Scientist: What part of the target does this binder cover?
Colleague: The target is the ferric uptake regulator, a Fur-family protein from Clostridium, perhaps only one domain of it. The binder is a minibinder that lays two helices over helices and loops near the target's front end: a greasy centre with charged residues around it. Everything here, structures and binding effects alike, comes from computation; none of it was measured.

Scientist: These are the starting sequences.
Target: MKKKTTDISNLSEKLISNGYKITKQRCEIIKAIYENSVHMNADEIYKKVKHKKIGLSTVYRNLMILETVGIIKRINAANTSYYELQSIGEIDIHAKCIRCNKIVDIKKEKLEENAKKLIKNIKQERGSIINSASIVLSVICEKCKSEIILNRNSNKGRDG
Starting binder, 71 residues: SEEEKEALRDLIFSRALEKLSQADQNFRRNLAKAKAKGDPKLAEELREEFKAQMKKTTKYFNKLLEEVDNQ

The predicted pose of the binder on its target:
């Protein structure tokens, strides 16, 4: 299960410093992303906010703004994009299946701790300021692994 | 329980967004009035108050979220 690590000051600071209003519609979209622990695409976000009379085009426009200012991150997978809140000072670690291109959830608490140490060393060596980092693992997801195993077993029965 | 913590985080986050949005709406309404009067001193005071209010509000709600995580 993914921890909710977004700092509220990150939301307000990034909107205000980039000249954007903190509108009720924008807040409903942010809330929908925060309250759901799984990656959601734009249609799934829309389904969460449509009862507030927020249209699909408004959802896309706000997702573009929120990504541009760095409040959310877009993850392209398979045939759609997924969105999650961007954590300041956090390292985004996710896995992508090489066979189906879907995002695979991974348990990352210790990985994040070790990656933070790596990022600290890079910052000290070069003197730059690192805002965020992303680590993508190439994997074979459980579904694709099962499919490979099933195909091997069905081929074993031919010699009988 | 972890379910109770998650519900409390959602409530705190939702309440924070409501307060931030209301503060932004109030600021922009008052700033528009100051600009209509041609009062640049009031406009600057409103901007400084807004910045201070946003900082105080976000600090308060971040502290509440941290307290939930530490229970």
């Amino acid at each position: 299960m993914k921890k909710k690590t977004t700092d509220i000051s990150n939301l307000s600071e990034k909107l205000i410093s980039n000249g954007y209003k903190i509108t009720k519609q924008r807040c409903e979209i942010i809330k929908a992303i925060y309250e759901n622990s799984v990656h959601m695409n734009a249609d799934e976000i829309y389904k969460k906010v449509k009862h507030k009379k927020i249209g699909l085009s408004t959802v896309y426009r706000n997702l573009m703004i929120l990504e541009t200012v760095g409040i959310i991150k877009r993850i392209n997978a398979a045939n759609t994009s997924y969105y999650e809140l961007q954590s300041i000072g956090e390292i985004d670690i996710h896995a992508k299946c090489i066979r189906c291109n879907k995002i695979v959830d991974i348990k990352k608490e210790k990985l994040e701790e070790n990656a933070k140490k790596l990022i600290k060393n890079i910052k000290q060596e070069r003197g730059s300021i690192i805002n965020s980092a992303s680590i993508v693992l190439s994997v074979i997801c459980e579904k694709c692994k099962s499919e490979i195993i099933l195909n091997r077993n069905s081929n074993k029965g031919r010699d009988g | 329980s972890e379910e109770e913590k998650e519900a409390l985080r959602d409530l705190i986050f939702s309440r924070a967004l409501e307060k931030l949005s209301q503060a932004d709406q109030n600021f922009r309404r008052n700033l528009a009035k100051a600009k209509a009067k041609g009062d640049p001193k009031l406009a600057e005071e409103l901007r400084e108050e807004f910045k201070a209010q946003m900082k105080k509000t976000t600090k308060y709600f971040n502290k509440l979220l941290e307290e939930v995580d530490n229970q």
Which contacts does the starting design make?
Colleague: In the binder's first helix, Phe13, Ala16, Leu17 and Leu20 line up against target residues such as Ile8, Leu11, Ile22, Ile30 and Lys31. Asp10 pairs with target Lys4, while Ser21 and Asp24 hydrogen-bond to the backbone of target Ile22. In the second helix, Phe50 and Met54 cover target Ile16, and Thr58, Asn62 and Leu65 sit by target Ile8. That design is the first reference.

Scientist: Take Leu17→Tyr plus Thr58→Leu. Leu17 lies against target Cys27, Ile30 and Lys31; Thr58 lies against target Ile8 and Ser9. Does the pair improve predicted binding, or is it a liability?
Colleague: It's a large liability, as predicted, and the reference stays. No complex is modelled with any certainty, so the new contacts can't be read. Both new side chains are bigger, and crowding is a plausible cause, but the pair doesn't show which mutation matters more.

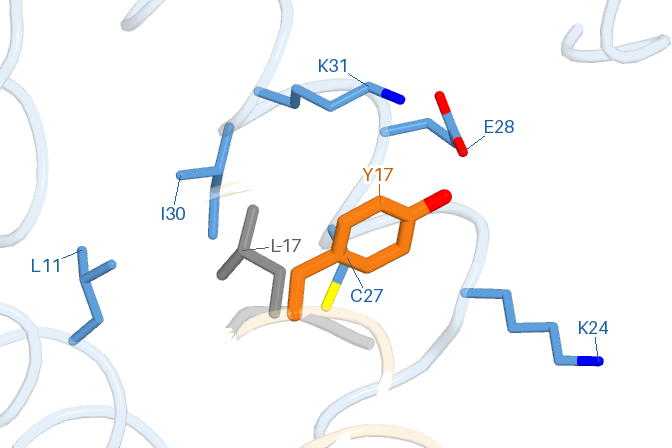
Close-up of Leu17→Tyr laid onto the earlier design's pose, with the old side chain in gray, the new one in orange and target residues Leu11, Lys24, Cys27, Glu28, Ile30 and Lys31 in blue. The close-ups each come from a single predicted structure, whose polar contacts are dashed; only those that persist from model to model count as bonds in the text.

Scientist: Next, Arg28→His plus Thr58→Ala. Arg28 rests on target Lys21, and Thr58 on target Ile8 and Ser9. Is this mutant harmful or helpful to the predicted complex?
Colleague: Helpful, by a plain margin, and it becomes the new reference. His28 still meets target Lys21, and Ala58 still meets Ile8 and Ser9. Perhaps a side chain with less positive charge sits more easily beside a lysine, though the two mutations aren't separated.

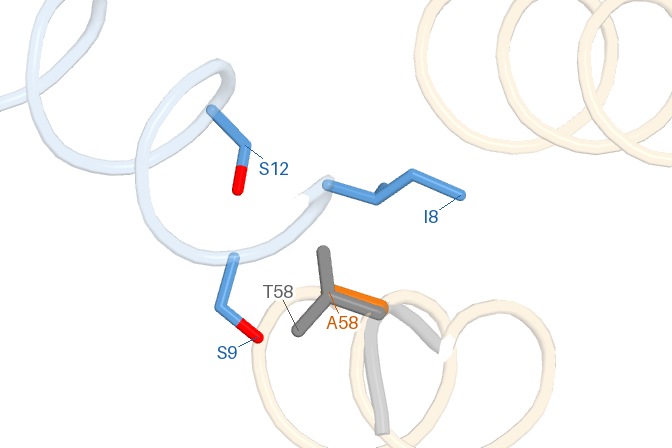
Close-up of Thr58→Ala with target residues Ile8, Ser9 and Ser12.

Scientist: Now Ser21→Trp plus Phe50→Trp. Ser21 touches target Ile22 and hydrogen-bonds to its backbone; Phe50 covers target Ile16. Does this weaken or strengthen predicted binding?
Colleague: It weakens it severely, so the reference stands. Trp21 spreads over target Ile22, Lys24 and Cys27, and Trp50 over Leu15 and Ile16. Yet Ser21's hydrogen bond is gone, as are salt bridges from the binder's Glu6 and Asp10 to target Lys4. Two such large side chains may shift how the helices sit.

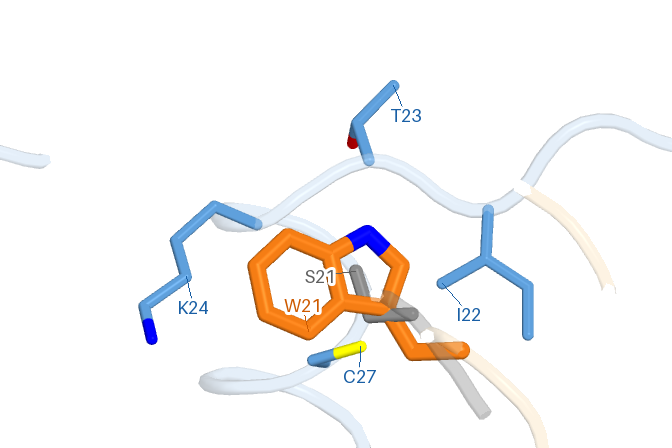
Close-up of Ser21→Trp with target residues Ile22, Thr23, Lys24 and Cys27.

Scientist: Consider Glu18→Asp plus Asn62→Asp. Glu18 has no steady contact. Asn62 hydrogen-bonds with target Asp7, Ser9 and the backbone of Ile8. How would you classify the predicted effect on affinity: enhancing, neutral or detrimental?
Colleague: Enhancing, plainly so, and this mutant is the new reference. Asp18 forms a salt bridge with target Lys31, though target Glu28 is also near. Asp62 keeps hydrogen bonds to Ser9 and the Ile8 backbone, despite lying close to the like-charged Asp7. The new pairing with Lys31 may help, but the gain can't be assigned to one mutation.

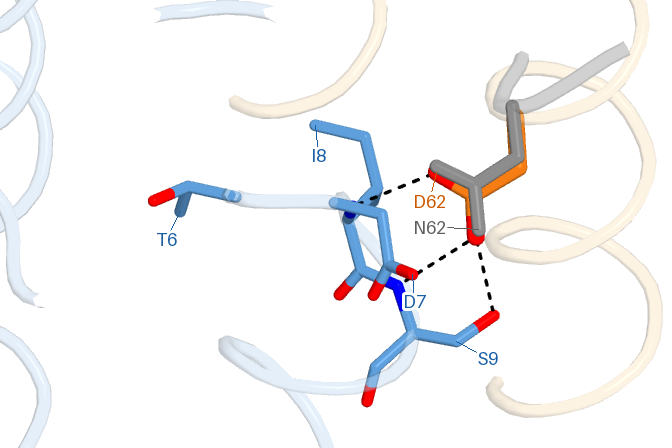
Close-up of Asn62→Asp with target residues Thr6, Asp7, Ile8 and Ser9.

Scientist: What about Leu11→Ala plus Lys63→Arg? Neither old residue has a steady contact with the target. In which direction does the pair push predicted binding?
Colleague: Nowhere; it stays about level, and the reference is kept. Ala11 and Arg63 don't reach the target steadily either, which fits the flat result.

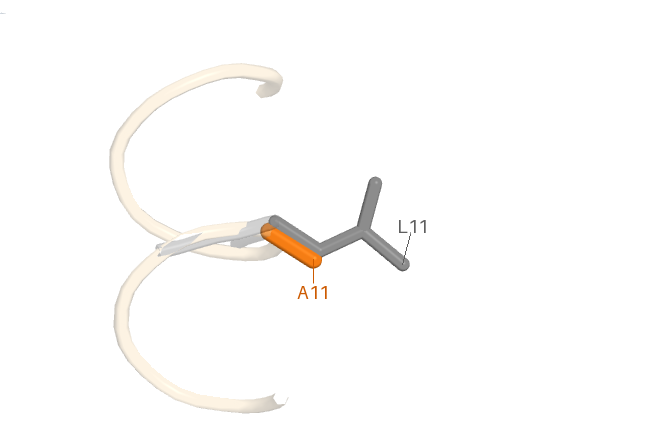
Close-up of Leu11→Ala, with no target residue close enough to be drawn.

Scientist: Then Arg9→Val plus Ala16→Tyr. Arg9 only grazes target Tyr34, while Ala16 sits against target Ile8. How is the predicted favourability of binding affected?
Colleague: It goes down by a wide margin, and the reference holds. The complex can't be modelled reliably, so there are no new contacts to trust. Tyrosine is much larger than alanine, and position 16 may lack room for it beside Ile8.

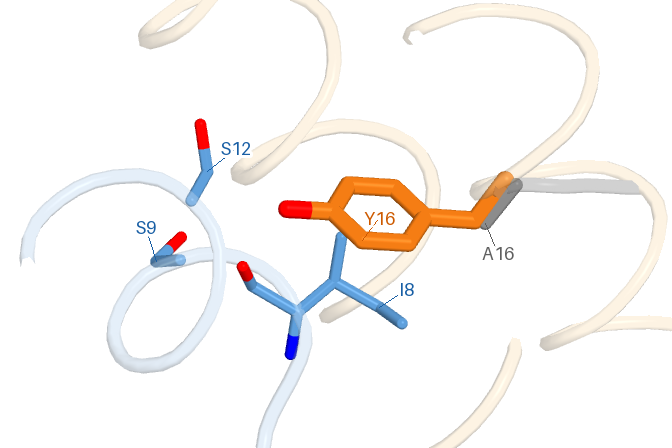
Close-up of Ala16→Tyr laid onto the earlier design's pose, with target residues Ile8, Ser9 and Ser12.

Scientist: Try Ala7→Arg plus Ser21→Ala. Ala7 has no steady contact, and Ser21 now rests on target Ile22 without its earlier hydrogen bond. Does this improve predicted binding, or is it a liability?
Colleague: Neither; it's predicted to be neutral, so the reference remains. Arg7 still finds no steady partner, and Ala21 leans on target Lys24 instead of Ile22. Serine's polar group seems to matter little here.

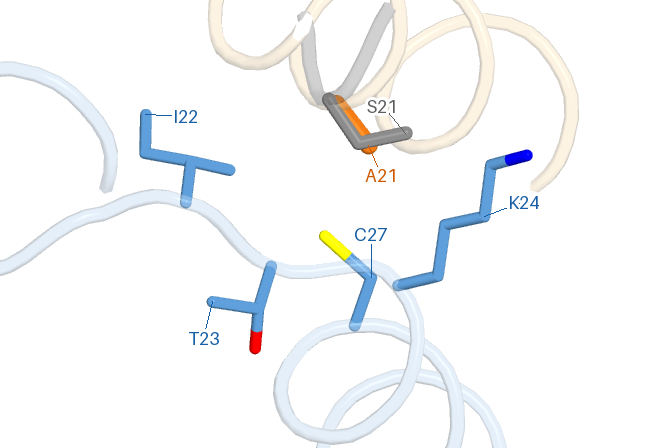
Close-up of Ser21→Ala with target residues Ile22, Thr23, Lys24 and Cys27.

Scientist: Glu6→Ala plus Arg9→Asn. In the reference, Glu6 forms a salt bridge with target Lys3, and Arg9 grazes target Tyr34. Is the mutant harmful or helpful to the predicted complex?
Colleague: Neither; it's roughly neutral, and the reference doesn't change. Ala6 loses the target altogether, while Asn9 still grazes Tyr34. The salt bridge to Lys3 probably contributes little.

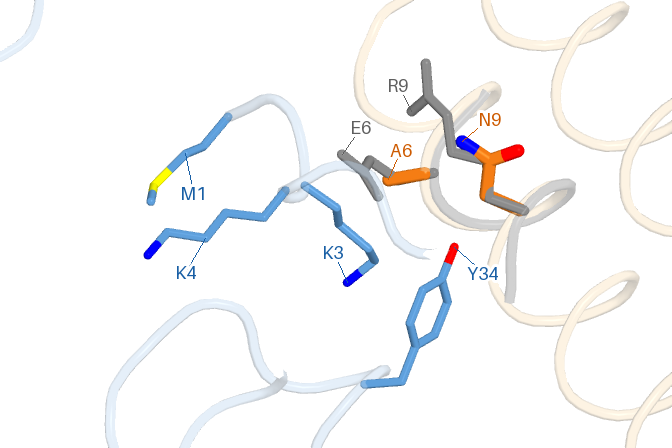
Close-up of Glu6→Ala and Arg9→Asn with target residues Met1, Lys3, Lys4 and Tyr34.

Scientist: Leu20→Gln plus Asp62→Pro. Leu20 covers target Ile22; Asp62 hydrogen-bonds with target Ser9 and the backbone of Ile8. Does this weaken or strengthen predicted binding?
Colleague: It weakens it greatly, and the reference stays. No dependable complex emerges, so nothing can be said of new contacts. Proline is a poor fit within a helix, which may be part of the trouble, but glutamine's share is unknown.

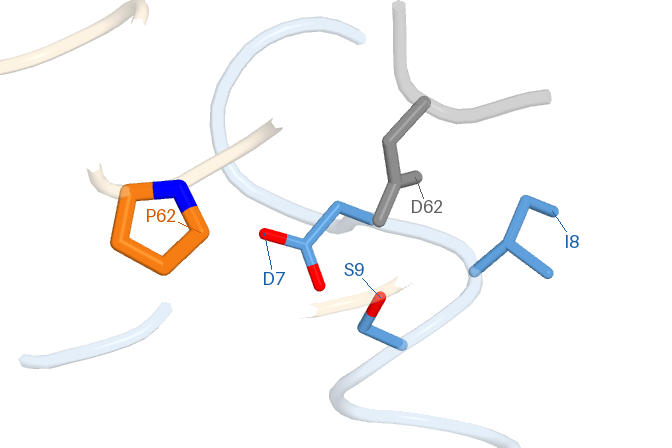
Close-up of Asp62→Pro laid onto the earlier design's pose, with target residues Asp7, Ile8 and Ser9.

Scientist: Phe50→Val plus Phe61→Trp. Phe50 covers target Ile16, and Phe61 just brushes target Ile8. Is the predicted effect on affinity enhancing, neutral or detrimental?
Colleague: Detrimental, plainly though not drastically, so the reference is retained. Val50 has no steady contact, whereas Trp61 now sits firmly on Ile8. The smaller valine probably leaves Ile16 less well covered, and Trp61's added contact doesn't make up the difference.

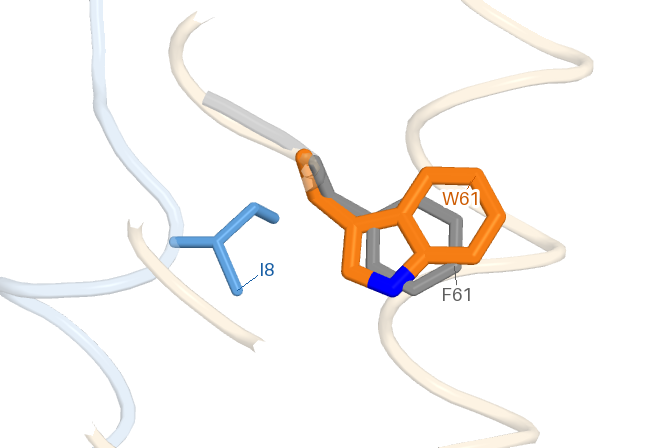
Close-up of Phe61→Trp with target residue Ile8.

Scientist: Glu6→Gln plus Asp10→Lys. Both old residues pair with target Lys3, and Asp10 also touches target Glu35. Which way does this push predicted binding?
Colleague: Neither way; it holds about level, and the reference carries on. Gln6 has no steady contact, while Lys10 stays against Glu35 and hydrogen-bonds to its backbone. A positive charge near Glu35 may offset the lost pairing with Lys3.

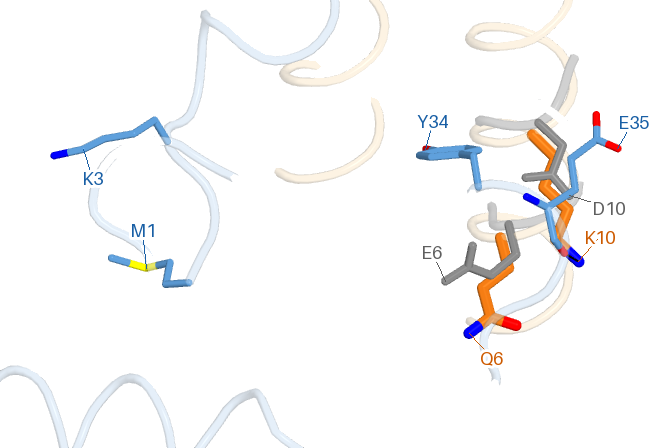
Close-up of Glu6→Gln and Asp10→Lys with target residues Met1, Lys3, Tyr34 and Glu35.

Scientist: Ser21→Asp plus Asp62→Glu. Ser21 rests on target Ile22, and Asp62 hydrogen-bonds with Ser9 and the Ile8 backbone. What happens to the predicted favourability of binding?
Colleague: It goes down sharply, and the reference stays put. Glu62 keeps all of Asp62's contacts, but Asp21 only skims target Ile22, Thr23, Lys24 and Cys27. A charged group may be poorly placed beside Ile22 and Cys27.

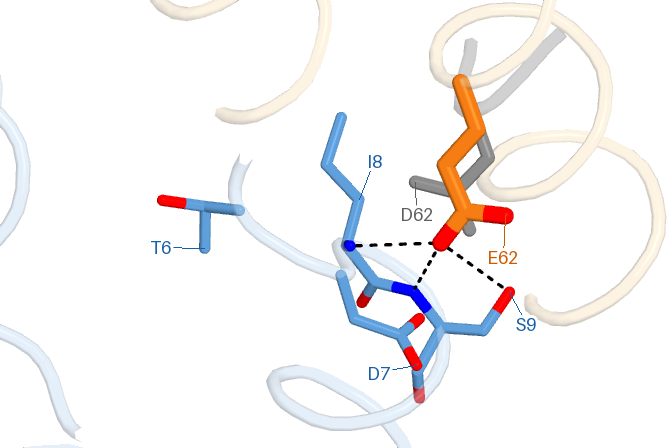
Close-up of Asp62→Glu with target residues Thr6, Asp7, Ile8 and Ser9.

Scientist: Glu6→Lys plus Asp10→Asn, again replacing the two partners of target Lys3. Does it improve predicted binding, or is it a liability?
Colleague: Neither; the prediction is neutral, and the reference is unchanged. Lys6 lightly meets target Glu35 and Ser37, and Asn10 still rests on Glu35. Once more, the pairings with Lys3 look dispensable.

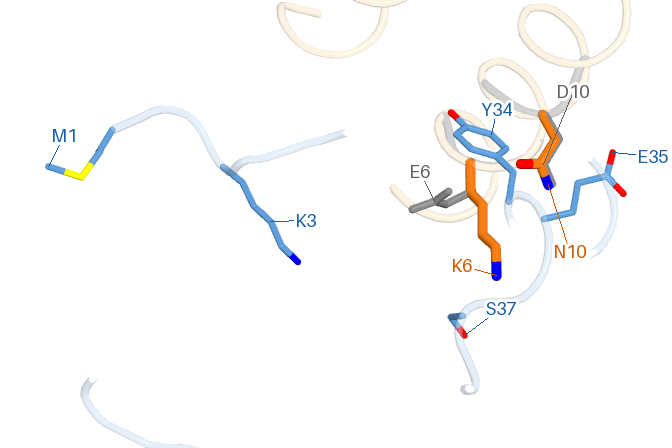
Close-up of Glu6→Lys and Asp10→Asn with target residues Met1, Lys3, Tyr34, Glu35 and Ser37.

Scientist: Gln25→Pro plus Asp62→Ser. Gln25 merely brushes target Lys24; Asp62 has its hydrogen bonds at Ile8 and Ser9. Harmful or helpful to the predicted complex?
Colleague: Harmful, and heavily so; the reference survives. The model settles on no trustworthy complex, which leaves the new contacts unknown. Proline at 25 may disturb the first helix, but serine at 62 can't be cleared of blame.

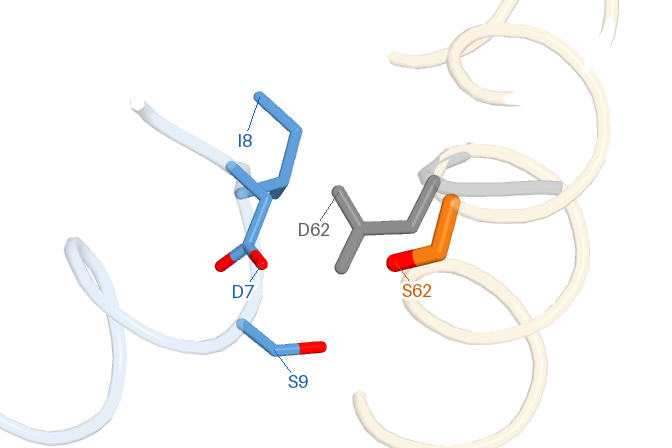
Close-up of Asp62→Ser laid onto the earlier design's pose, with target residues Asp7, Ile8 and Ser9.

Scientist: Arg9→Lys plus Asp62→Glu. Arg9 grazes target Tyr34, and Asp62 is bonded as before. Does this weaken or strengthen predicted binding?
Colleague: Neither; it's steady, and the reference remains. Lys9 grazes target Lys4 and Tyr34, and Glu62 repeats Asp62's contacts, probably because it carries the same charge. That also makes Ser21→Asp the likelier culprit in the earlier mutant that shared Asp62→Glu.

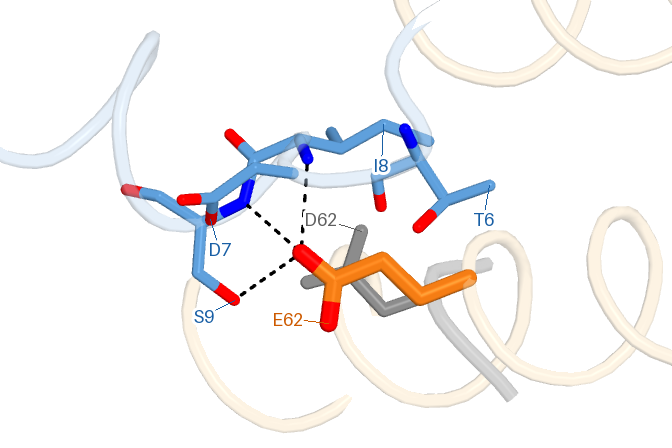
Close-up of Asp62→Glu with target residues Thr6, Asp7, Ile8 and Ser9.

Scientist: Ser14→Tyr plus Leu20→Ile. Ser14 hydrogen-bonds with target Lys31, and Leu20 covers target Ile22. Enhancing, neutral or detrimental to predicted affinity?
Colleague: Detrimental, by a plain margin, so the reference keeps its place. Tyr14 lies against target Lys31 and hydrogen-bonds with Glu35; Ile20 reaches both Ile8 and Ile22. Those contacts look healthy and don't explain the drop.

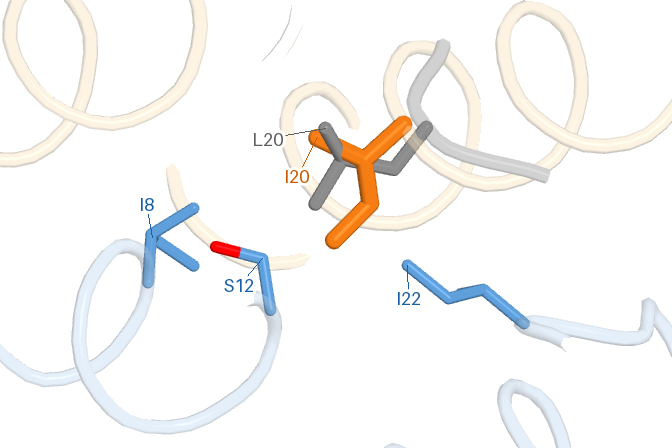
Close-up of Leu20→Ile with target residues Ile8, Ser12 and Ile22.

Scientist: Ala16→Arg plus Phe50→Tyr. Ala16 sits on target Ile8 and Phe50 on target Ile16. In which direction does predicted binding move?
Colleague: Downward, a long way, and the reference stays. Arg16 touches target Ile8 and Ser9, and Tyr50 still covers Ile16, but the binder's Ala58 loses its hold on Ile8 and Ser9. Arginine's bulk may be forcing that loss.

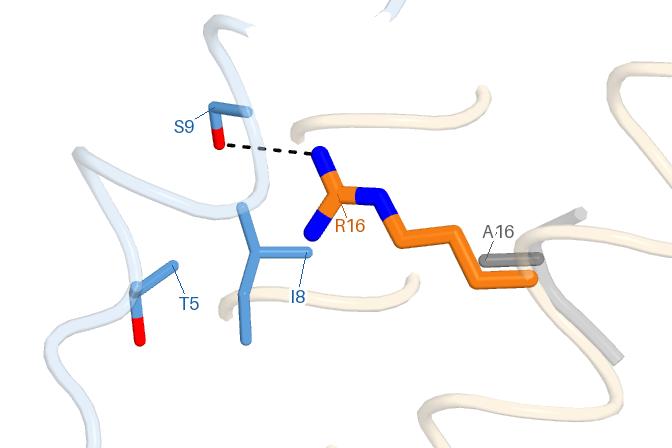
Close-up of Ala16→Arg with target residues Thr5, Ile8 and Ser9.

Scientist: Asp10→Ser plus Ala58→Leu. Asp10 pairs with target Lys3 and touches Glu35; Ala58 rests on Ile8 and Ser9. How is the predicted favourability of binding affected?
Colleague: It falls steeply, and the reference is kept. Ser10 only grazes target Tyr34 and Glu35. Leu58 adds Ser12 to its contacts, while the binder's Met54 loses Ile16. Since other replacements at 10 are tolerated, leucine's size at 58 is the likelier problem.

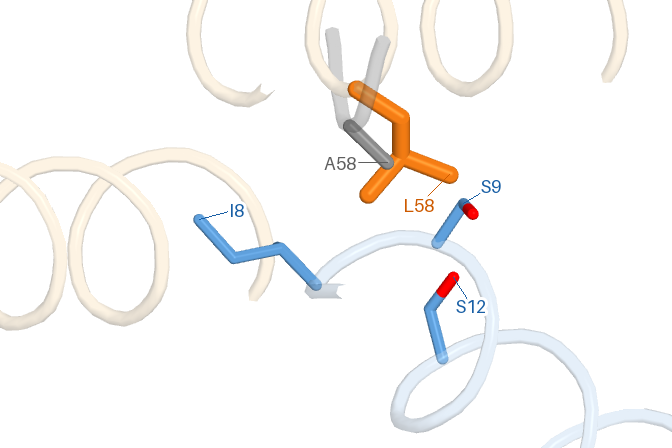
Close-up of Ala58→Leu with target residues Ile8, Ser9 and Ser12.

Scientist: Glu6→Ala plus Ser21→Ile. Glu6 pairs with target Lys3, and Ser21 rests on target Ile22. Does it improve predicted binding, or is it a liability?
Colleague: Neither; it's predicted neutral, and the reference is still unbeaten. Ala6 has no steady contact. Ile21 touches target Ile22, Thr23, Lys24 and Cys27, yet that wider greasy contact brings no predicted gain.

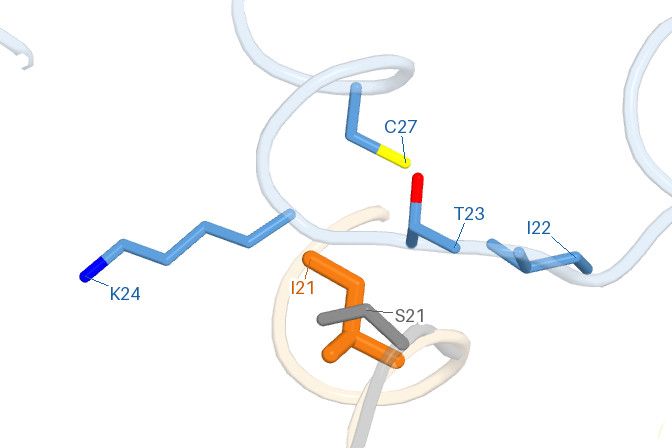
Close-up of Ser21→Ile with target residues Ile22, Thr23, Lys24 and Cys27.

Scientist: So which design finishes best?
Colleague: The one carrying Arg28→His, Thr58→Ala, Glu18→Asp and Asn62→Asp. It's predicted to be far better than the start, with a confidently modelled interface.
Final binder: SEEEKEALRDLIFSRALDKLSQADQNFHRNLAKAKAKGDPKLAEELREEFKAQMKKTAKYFDKLLEEVDNQ

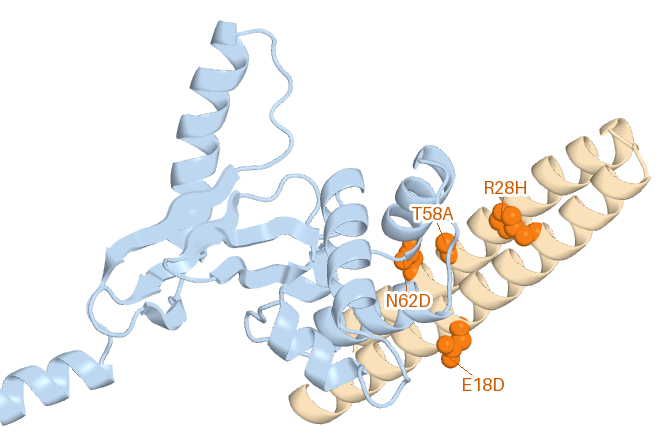
The whole final complex, with the target in pale blue, the binder in pale orange and the side chains that differ from the start as orange spheres.

Scientist: What, then, does this target want from a binder?
Colleague: The predictions favor a greasy stripe on the first helix: Phe13, Leu17 and Leu20 against target Ile8, Leu11, Ile22, Ile30 and the flank of Lys31. Phe13 is never varied, and the replacements at 17 and 20 all come in losing pairs, so keeping them is the cautious choice. On the second helix, Phe50 should stay to cover target Ile16; Trp, Val and Tyr all appear in weaker mutants, though never alone.

Close to target Ile8, small side chains are favored. Alanine suits 16 and 58, while Tyr or Arg at 16 and Leu at 58 accompany large predicted losses. At 62, an acidic side chain looks best for reaching Ser9 and the Ile8 backbone: Glu matches Asp, whereas Pro and Ser occur only in failing pairs. Asp18 can pair with target Lys31.

Position 21 accepts Ser, Ala or Ile, but Asp looks harmful and Trp is suspect. Positions 6 and 10 are forgiving, so salt bridges to target Lys3 aren't worth much effort. Avoid proline within either helix, and don't judge a mutation by its number of contacts: several mutants gain some and are still predicted to bind less well.